Changing a minibinder against a rhodanese-related sulfurtransferase

The binder covered a surface formed by two helical stretches and their adjoining loops on a rhodanese-related sulfurtransferase from Rhodobacterales. Phenylalanines, leucines and alanines made up the middle of this patch, with charged and polar groups around its rim.

Target sequence: MRPDRTRRFVLAGLAASGAAPFAVPSWAQGTGAWSAGQAYDALLNDTARVIDIRSREEWQETGIGAGVWPISMHEARFADRLFAARSHAGERTVGLICATGGRSLSVLGALMRAGYTGYADISEGMLGSGAGPGWIAAGLPVVPLDAALASLPEALT

Starting binder, 94 residues: MSSFDRRAREYGREIIRYLAEGGGKKARDLAYITMTVIFEELGGDEEAFSEYIEWFADELLTDEELEKIGMSREEWKEYAEEWMEEVVREFREQ

Folding the sequences together gives this model.
């Protein structure tokens, strides 16, 4: 049995040249996908918590979104910390953000297949994707990694 | 030891811990999420994931750990491969 090479498949995003047949409709954004701006608004309104799942090196390069929890999928105990974050967030949505949407979509997919609700994918990422410009290009605030780590609840360390 | 090797060892041991400490849905879900992380770390490469499973099983997984989860080394390999196939199928159908 020979496994074929696997490619990451992302929904084809179209250039911002107008209504494209494959653009994500606005009604779909309420089902598990948020823009970076929507995620930040939800943080400000206290209706969400957001986890940045990127590597520590990526965090050091860009900083962390203001109010976002740095919990790396590339470090030990990620699944434990993810479930602890879900519990700590209570009724709030837990948003997942990575660099360009691939990693966060994969984690969300695993959660949805396992039957969990209350998560959202920030499909633009920190750096942008076919879904949009991303947290940084949208001008949303970032803080240094040290500040984000200092704000991380003890239960999530 | 490279940073990848350290993370690969850590992920594998976490899966064993989840399975050894819990028998319920949560334990299996934690293990499944960790398998997804490993697959992403390997760039979504099925062959690389199969090699990881064999490497972990042959080089790192102890007889004591296998006893705690109630599997032989071959049963572990089959279990991990079945989950990889499930993860890959889900990924491809998005």
């Amino acid at each position: 049995m020979r496994p074929d090479r696997t490619r990451r498949f992302v929904l084809a995003g179209l250039a911002a040249s107008g209504a494209a047949p494959f653009a994500v409709p606005s009604w779909a954004q309420g089902t598990g996908a948020w823009s970076a701006g929507q995620a930040y608004d939800a943080l400000l309104n206290d209706t969400a918590r957001v986890i940045d799942i990127r590597s520590r090196e990526e965090w050091q390069e860009t900083g962390i979104g203001a109010g976002v929890w740095p919990i790396s999928m590339h470090e030990a105990r990620f699944a434990d910390r993810l479930f602890a974050a879900r519990s700590h967030a209570g009724e709030r949505t837990v948003g997942l953000i990575c660099a360009t949407g691939g990693r966060s979509l994969s984690v969300l997919g695993a959660l949805m297949r396992a039957g969990y609700t209350g998560y959202a994918d920030i499909s633009e990422g920190m750096l942008g994707s076919g879904a949009g410009p991303g947290w940084i290009a949208a001008g949303l605030p970032v803080v240094p990694l040290d500040a984000a780590l200092a704000s991380l609840p003890e239960a999530l360390t | 030891m490279s940073s990848f090797d350290r993370r690969a060892r850590e992920y594998g041991r976490e899966i064993i811990r989840y399975l050894a400490e819990g028998g319920g849905k949560k334990a299996r879900d934690l293990a499944y999420i960790t398998m997804t992380v490993i697959f992403e770390e390997l760039g979504g490469d099925e062959e690389a994931f199969s090699e990881y499973i064999e490497w972990f099983a042959d080089e790192l997984l102890t007889d004591e750990e296998l006893e705690k989860i109630g599997m032989s080394r071959e049963e572990w390999k089959e279990y991990a491969e079945e989950w990889m196939e499930e993860v890959v199928r889900e990924f491809r159908e998005q």

All structures and outcomes here were computed by structure prediction, and none was measured in an assay.

The binder's helix 2 lay across the target's M73, F78, A79, F83, A110 and L111. Helix 1 followed the target from M73 to D80, and helix 5 reached the target's R113. Each mutant was built on, and compared with, the best design so far, called the template. Changed positions always belong to the binder.

The first mutant combined D to F at position 29 with E to Y at position 86, and was strongly disfavored by the calculation. On helix 2, D29 had rested against the target's F83 and hydrogen-bonded to its Y116. F29 instead sat among the target's F78, L82, V107 and L111, with the binder docked differently. On helix 5, Y86 gave up the glutamate's contact with target R113. The new ring found hydrophobic partners, but apparently at the expense of the original arrangement.

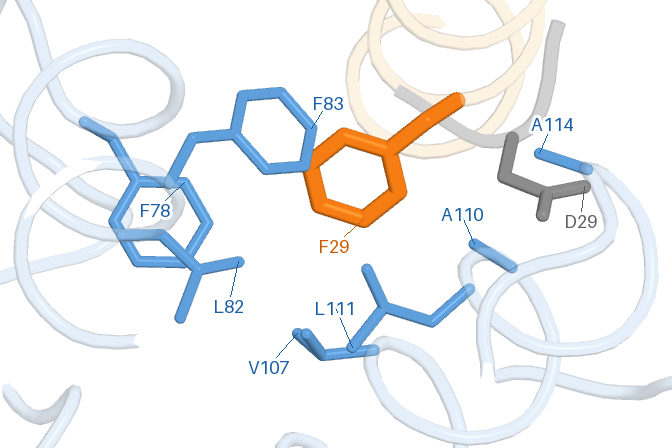
D to F at position 29 near target F78, F83 and L111, with the old binder laid onto the new pose, the old side chain gray, the new one orange and target residues blue. The close-ups each come from a single predicted structure, whose polar contacts are dashed; the text counts only contacts that most of the models share.

With D to E at position 29 and E to A at position 41, the modelled interaction became much weaker. The binder could not be placed reliably, so the new contacts were unknown. Glutamate kept the charge at 29 but lengthened the reach toward target Y116, while alanine could not make the hydrogen bond from E41, further along helix 2, to target H74. Either could have been responsible.

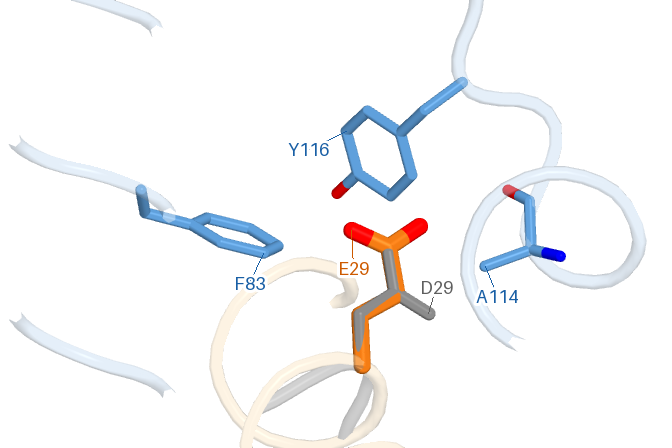
D to E at position 29, laid onto the template's pose, with target F83, A114 and Y116.

Changing L to D at position 30 and I to Y at position 33 was expected to reduce affinity sharply. Again no trustworthy placement emerged. In the middle of helix 2, L30 had covered the target's A79 and F83, and I33 had nestled among its F78, A79, A110 and L111. An aspartate near the target's acidic D80 and a bulky tyrosine in that nonpolar site were both plausible causes.

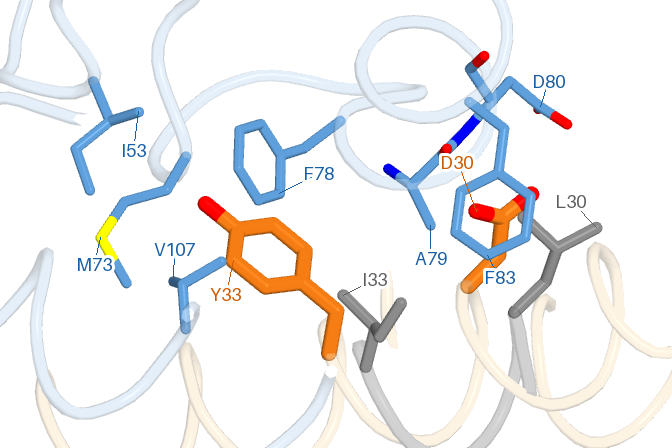
L to D at position 30 and I to Y at position 33, laid onto the template's pose, near target F78, A79, D80 and F83.

A mutant carrying V to M at position 37 and E to K at position 41 was predicted to bind more weakly. M37, on helix 2, touched the target's M73 and F78 as valine had, but K41 lost the hydrogen bond to target H74. The binder's I33 also left target F78, and its Y32 stopped hydrogen-bonding to target R113. New contacts with the target's E75 and R103 evidently did not compensate.

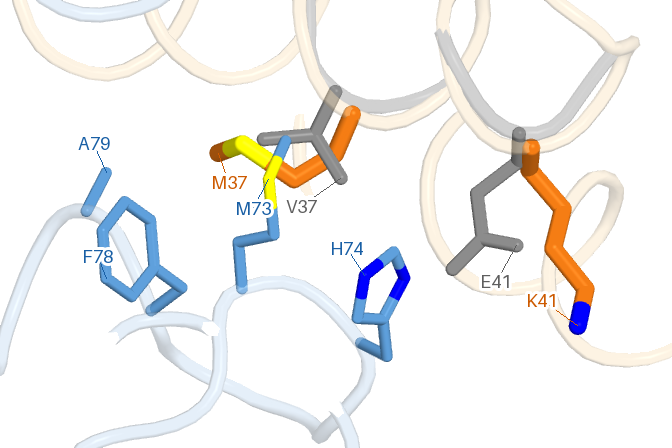
V to M at position 37 and E to K at position 41, with target M73, H74 and F78.

The pairing of E to P at position 40 with G to D at position 44 was disfavored by the calculation. E40 had lain against the target's M73 and hydrogen-bonded to its S106, whereas P40 only grazed M73, and the binder moved. Proline lacks a polar side chain and may also have strained helix 2. Position 44, in a loop, made no lasting contact in either form.

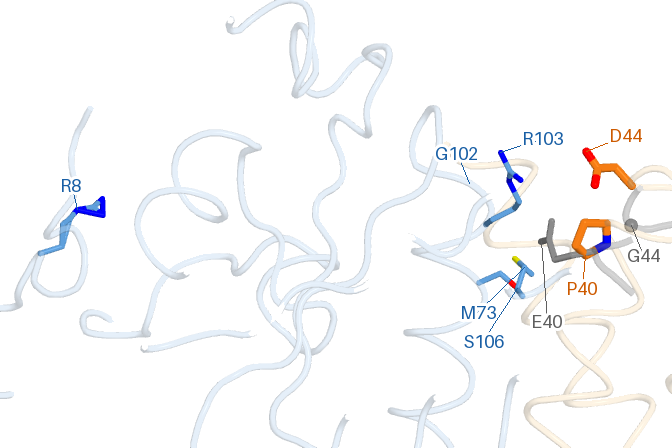
E to P at position 40 and G to D at position 44, with target M73, R103 and S106.

After L to I at position 30 and R to V at position 92, the modelled interaction was far weaker. I30 still met the target's A79 and F83, but the binder shifted, parting its Y18 from A79 and its K26 from F83. Position 92, on helix 5, stayed off the target. Both new residues branch near the backbone and suit helices less well, which may have mattered, though the contacts alone hardly explained so large a drop.

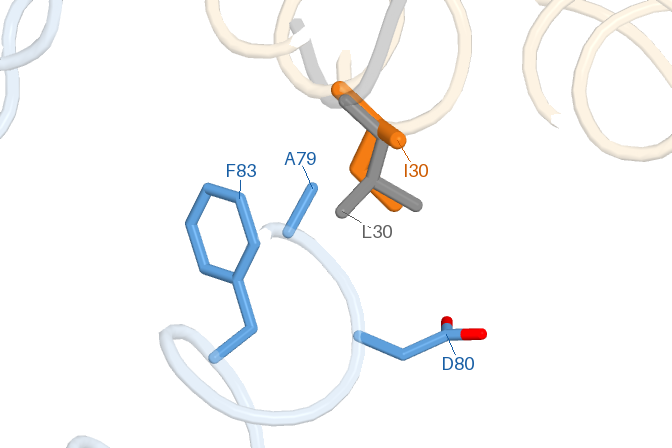
L to I at position 30, with target A79, D80 and F83.

Y to F at position 32, together with G to D at position 44, left predicted binding about the same. The binder moved, but the ring on helix 2 still lay against the target's A110 and R113, without tyrosine's hydrogen bond to R113. That bond therefore seemed dispensable. D44 again stayed clear of the target, and its tolerance here pointed to the proline as the earlier problem. The template was kept.

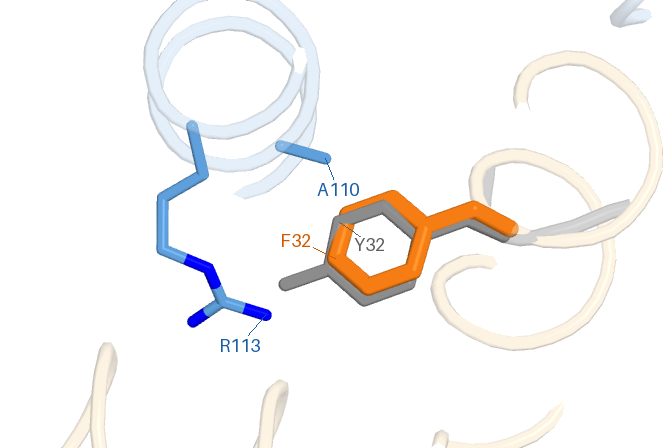
Y to F at position 32, with target A110 and R113.

The combination of V to I at position 37 and R to E at position 92 was expected to reduce affinity. I37 kept the target's M73 and F78 as partners, but the binder's I33 lost its contacts with target F78 and L111. As with methionine, a larger residue at 37 may have lifted its neighbor away. E92 did not touch the target, although an indirect effect of the charge reversal remained possible.

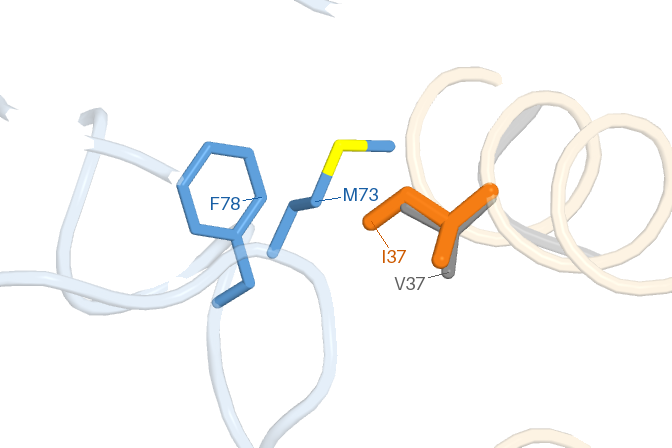
V to I at position 37, with the old binder laid onto the new pose, beside target M73 and F78.

When Y to Q at position 18 accompanied R to Q at position 92, the modelled interaction got weaker. From helix 1, Y18 had covered the target's A79 and D80 and hydrogen-bonded to both the side chain and backbone of D80. Q18 merely brushed these residues, and the binder shifted. Glutamine can donate hydrogen bonds, but probably could not replace the ring's reach and broad face. Q92 remained away from the target.

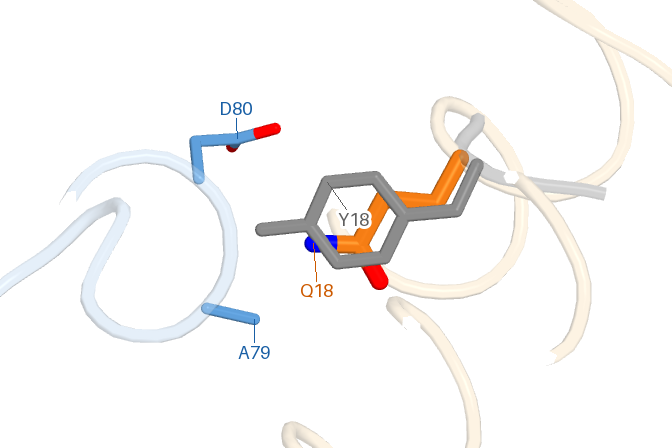
Y to Q at position 18, with the old binder laid onto the new pose, beside target A79 and D80.

The mutant with I to F at position 33 and F to W at position 91 was predicted to bind much more weakly. F33 reached the target's F83 but lost F78, and W91, on helix 5, lost a marginal contact with target S106. The binder moved, separating its Y32 from target R113 and loosening its E40 at target S106. Together with the tyrosine result, this suggested that rings fit position 33 poorly, although neither was tested alone.

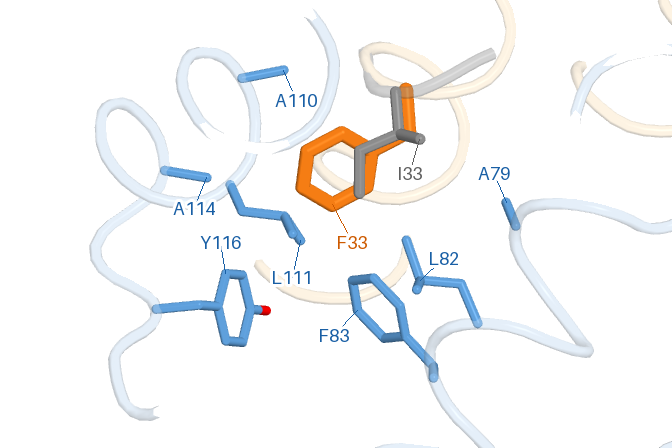
I to F at position 33, with target A79, F83, A110 and L111.

E to D at position 14 plus L to R at position 30 was favored by the calculation. R30 kept leucine's contacts with the target's A79 and F83 and added a salt bridge to its D80. Arginine plausibly suited this border because its carbon chain can cover nonpolar surface while its tip reaches an acid. On helix 1, D14 retained the hydrogen bond to the backbone of target R77, though it sat near the like-charged D80. The binder shifted, and its E40 gained target R103. The salt bridge was a likely contributor, but the changes were not separated. Both entered the template.

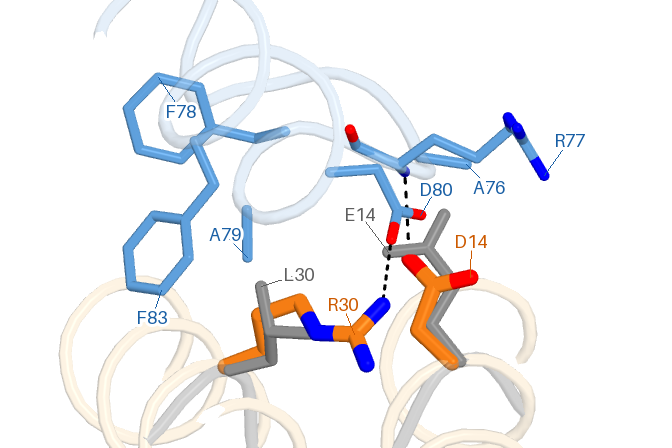
E to D at position 14 and L to R at position 30, with target R77, A79, D80 and F83.

On this template, R to M at position 30 with V to F at position 37 was expected to reduce affinity greatly. M30 still touched the target's A79, D80 and F83 but could not form the salt bridge. F37 traded target M73 for V107 while keeping F78. In the displaced binder, I33 lost target F78 and A79, and D29 lost target F83. Once more, extra bulk at 37 coincided with poorer seating of I33.

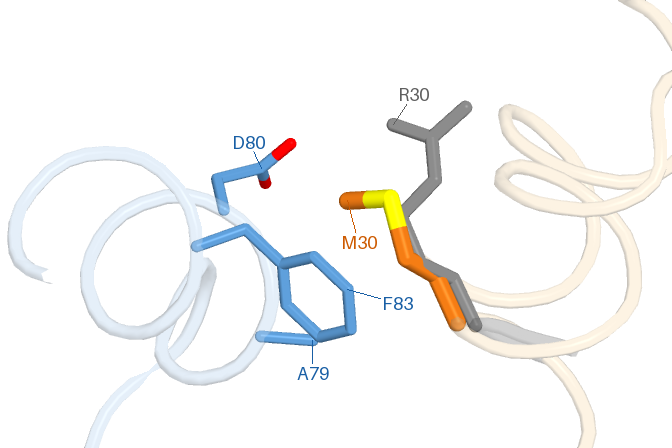
R to M at position 30, with the old binder laid onto the new pose, beside target A79, D80 and F83.

With L to I at position 61 and E to D at position 65, the binder was predicted to bind more tightly. Neither position 61, in a loop, nor position 65, on helix 4, held onto the target before or after. The binder's placement altered, but direct contacts did not explain the gain. Both changes joined D14 and R30 in the template.

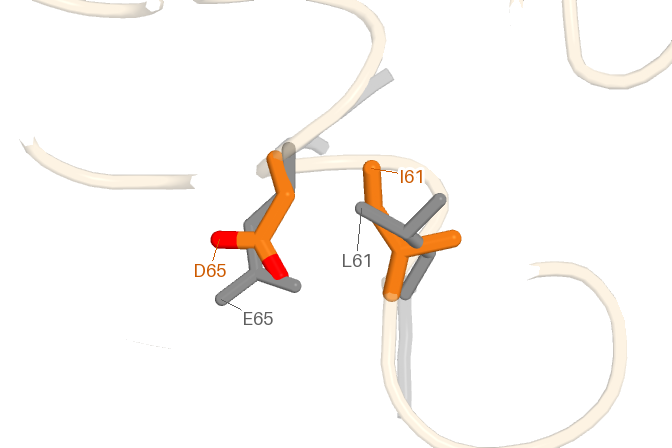
L to I at position 61 and E to D at position 65, with no target residue close enough to be drawn.

Y to F at position 11 and V to S at position 37 made the modelled interaction much weaker. Y11, on helix 1, had hydrogen-bonded to the backbone of target M73, whereas F11 lacked the hydroxyl and came away. The small, polar S37 kept target M73 but lost F78. As the binder shifted, its R7 took over the bond to M73, and its D14 lost the bond to target R77.

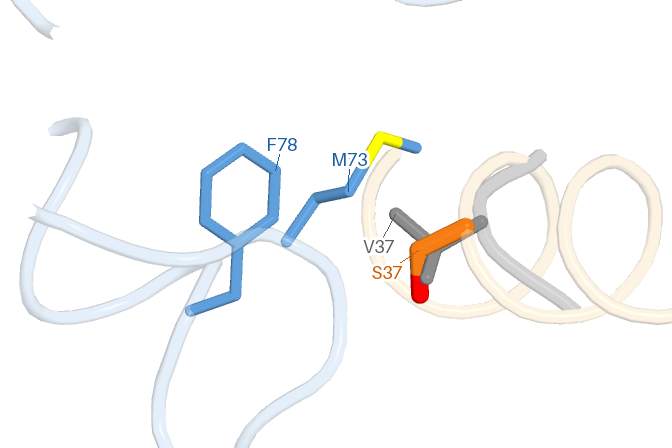
V to S at position 37, with target M73 and F78.

The calculation also strongly disfavored Y to F at position 11 combined with R to E at position 13. Position 13, on helix 1, had no lasting target contact in either form. Again F11 disengaged, the binder's R7 bonded to the target's M73 backbone, and D14 let go of the target's R77 backbone, where the binder's E10 replaced it. The recurrence suggested that the Y11 hydroxyl helped hold helix 1 in register.

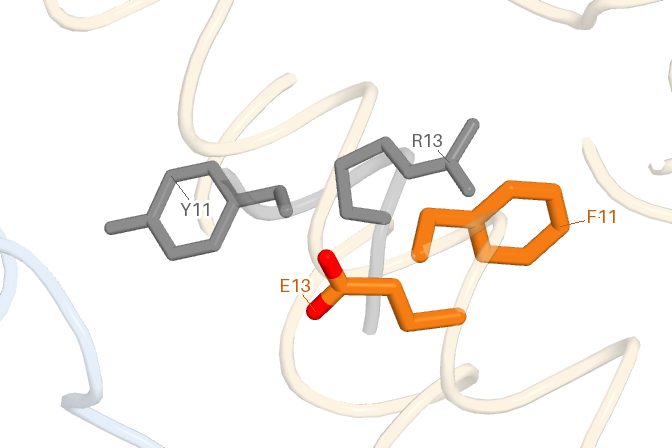
Y to F at position 11 and R to E at position 13, with the old binder laid onto the new pose and no target residue close enough to be drawn.

A mutant joining V to S at position 37 with E to M at position 86 was predicted to bind far more weakly. S37 again lost target F78. In this template E86 had formed a salt bridge with target R113, but the uncharged M86 lay against the target's P21 and F22 instead. The binder's Y11 and D14 both lost their bonds to the target backbone, so the disturbance extended to helix 1.

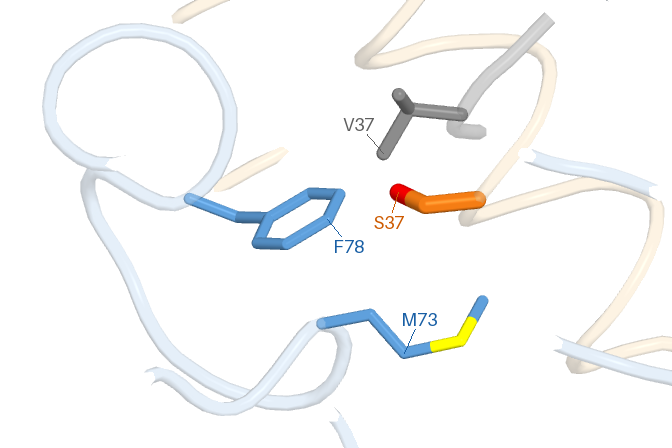
V to S at position 37, with the old binder laid onto the new pose, beside target M73 and F78.

R to E at position 13 and R to E at position 89 left the modelled interaction essentially unchanged. Neither position engaged the target steadily, and E89, on helix 5, formed no lasting salt bridge with the nearby target R113. Since E13 was tolerated here, F11 became the likelier cause of the loss when those two were paired. The template was retained.

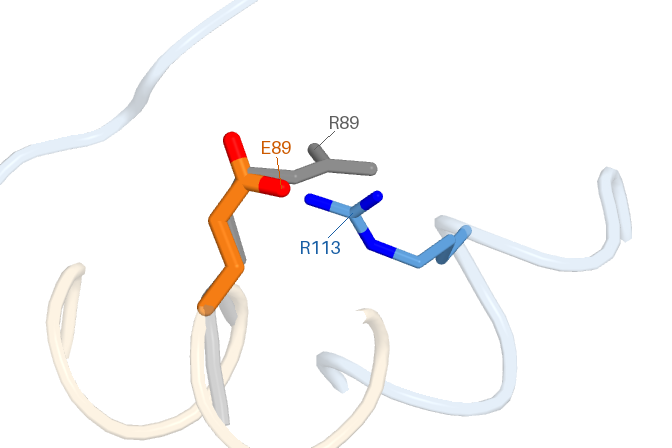
R to E at position 89, with the old binder laid onto the new pose, near target R113.

The best design overall carried E to D at position 14, L to R at position 30, L to I at position 61 and E to D at position 65. Its interface was modelled with confidence, and it was predicted to bind more tightly than the starting binder.

Final binder: MSSFDRRAREYGRDIIRYLAEGGGKKARDRAYITMTVIFEELGGDEEAFSEYIEWFADELITDEDLEKIGMSREEWKEYAEEWMEEVVREFREQ

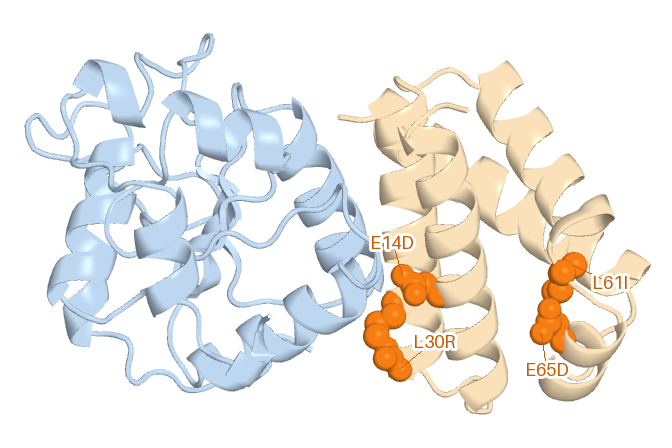
The whole final complex, with the target pale blue, the binder pale orange and side chains that differ from the start as orange spheres.

Because every mutant carried two changes, preferences at single positions remained inferences. At the center of this target, the predictions favored modest aliphatic side chains on helix 2: the binder's I33 against target F78, L82, F83 and L111, and its V37 against target M73 and F78. Mutants with rings at 33, or with larger or more polar residues at 37, all fared worse. Position 32 accepted either tyrosine or phenylalanine against target A110 and R113.

Around the rim, the predictions favored polar groups with the right reach. These were arginine at 30 and tyrosine at 18 for target D80, tyrosine at 11 and an acid at 14 for the backbone of target M73 and R77, aspartate at 29 for target Y116, and glutamates at 40, 41 and 86 for target S106, H74 and R113. They argued against an acid at 30, proline at 40, removal of the hydroxyl at 11, and exchanging the acids at the rim for hydrophobic residues.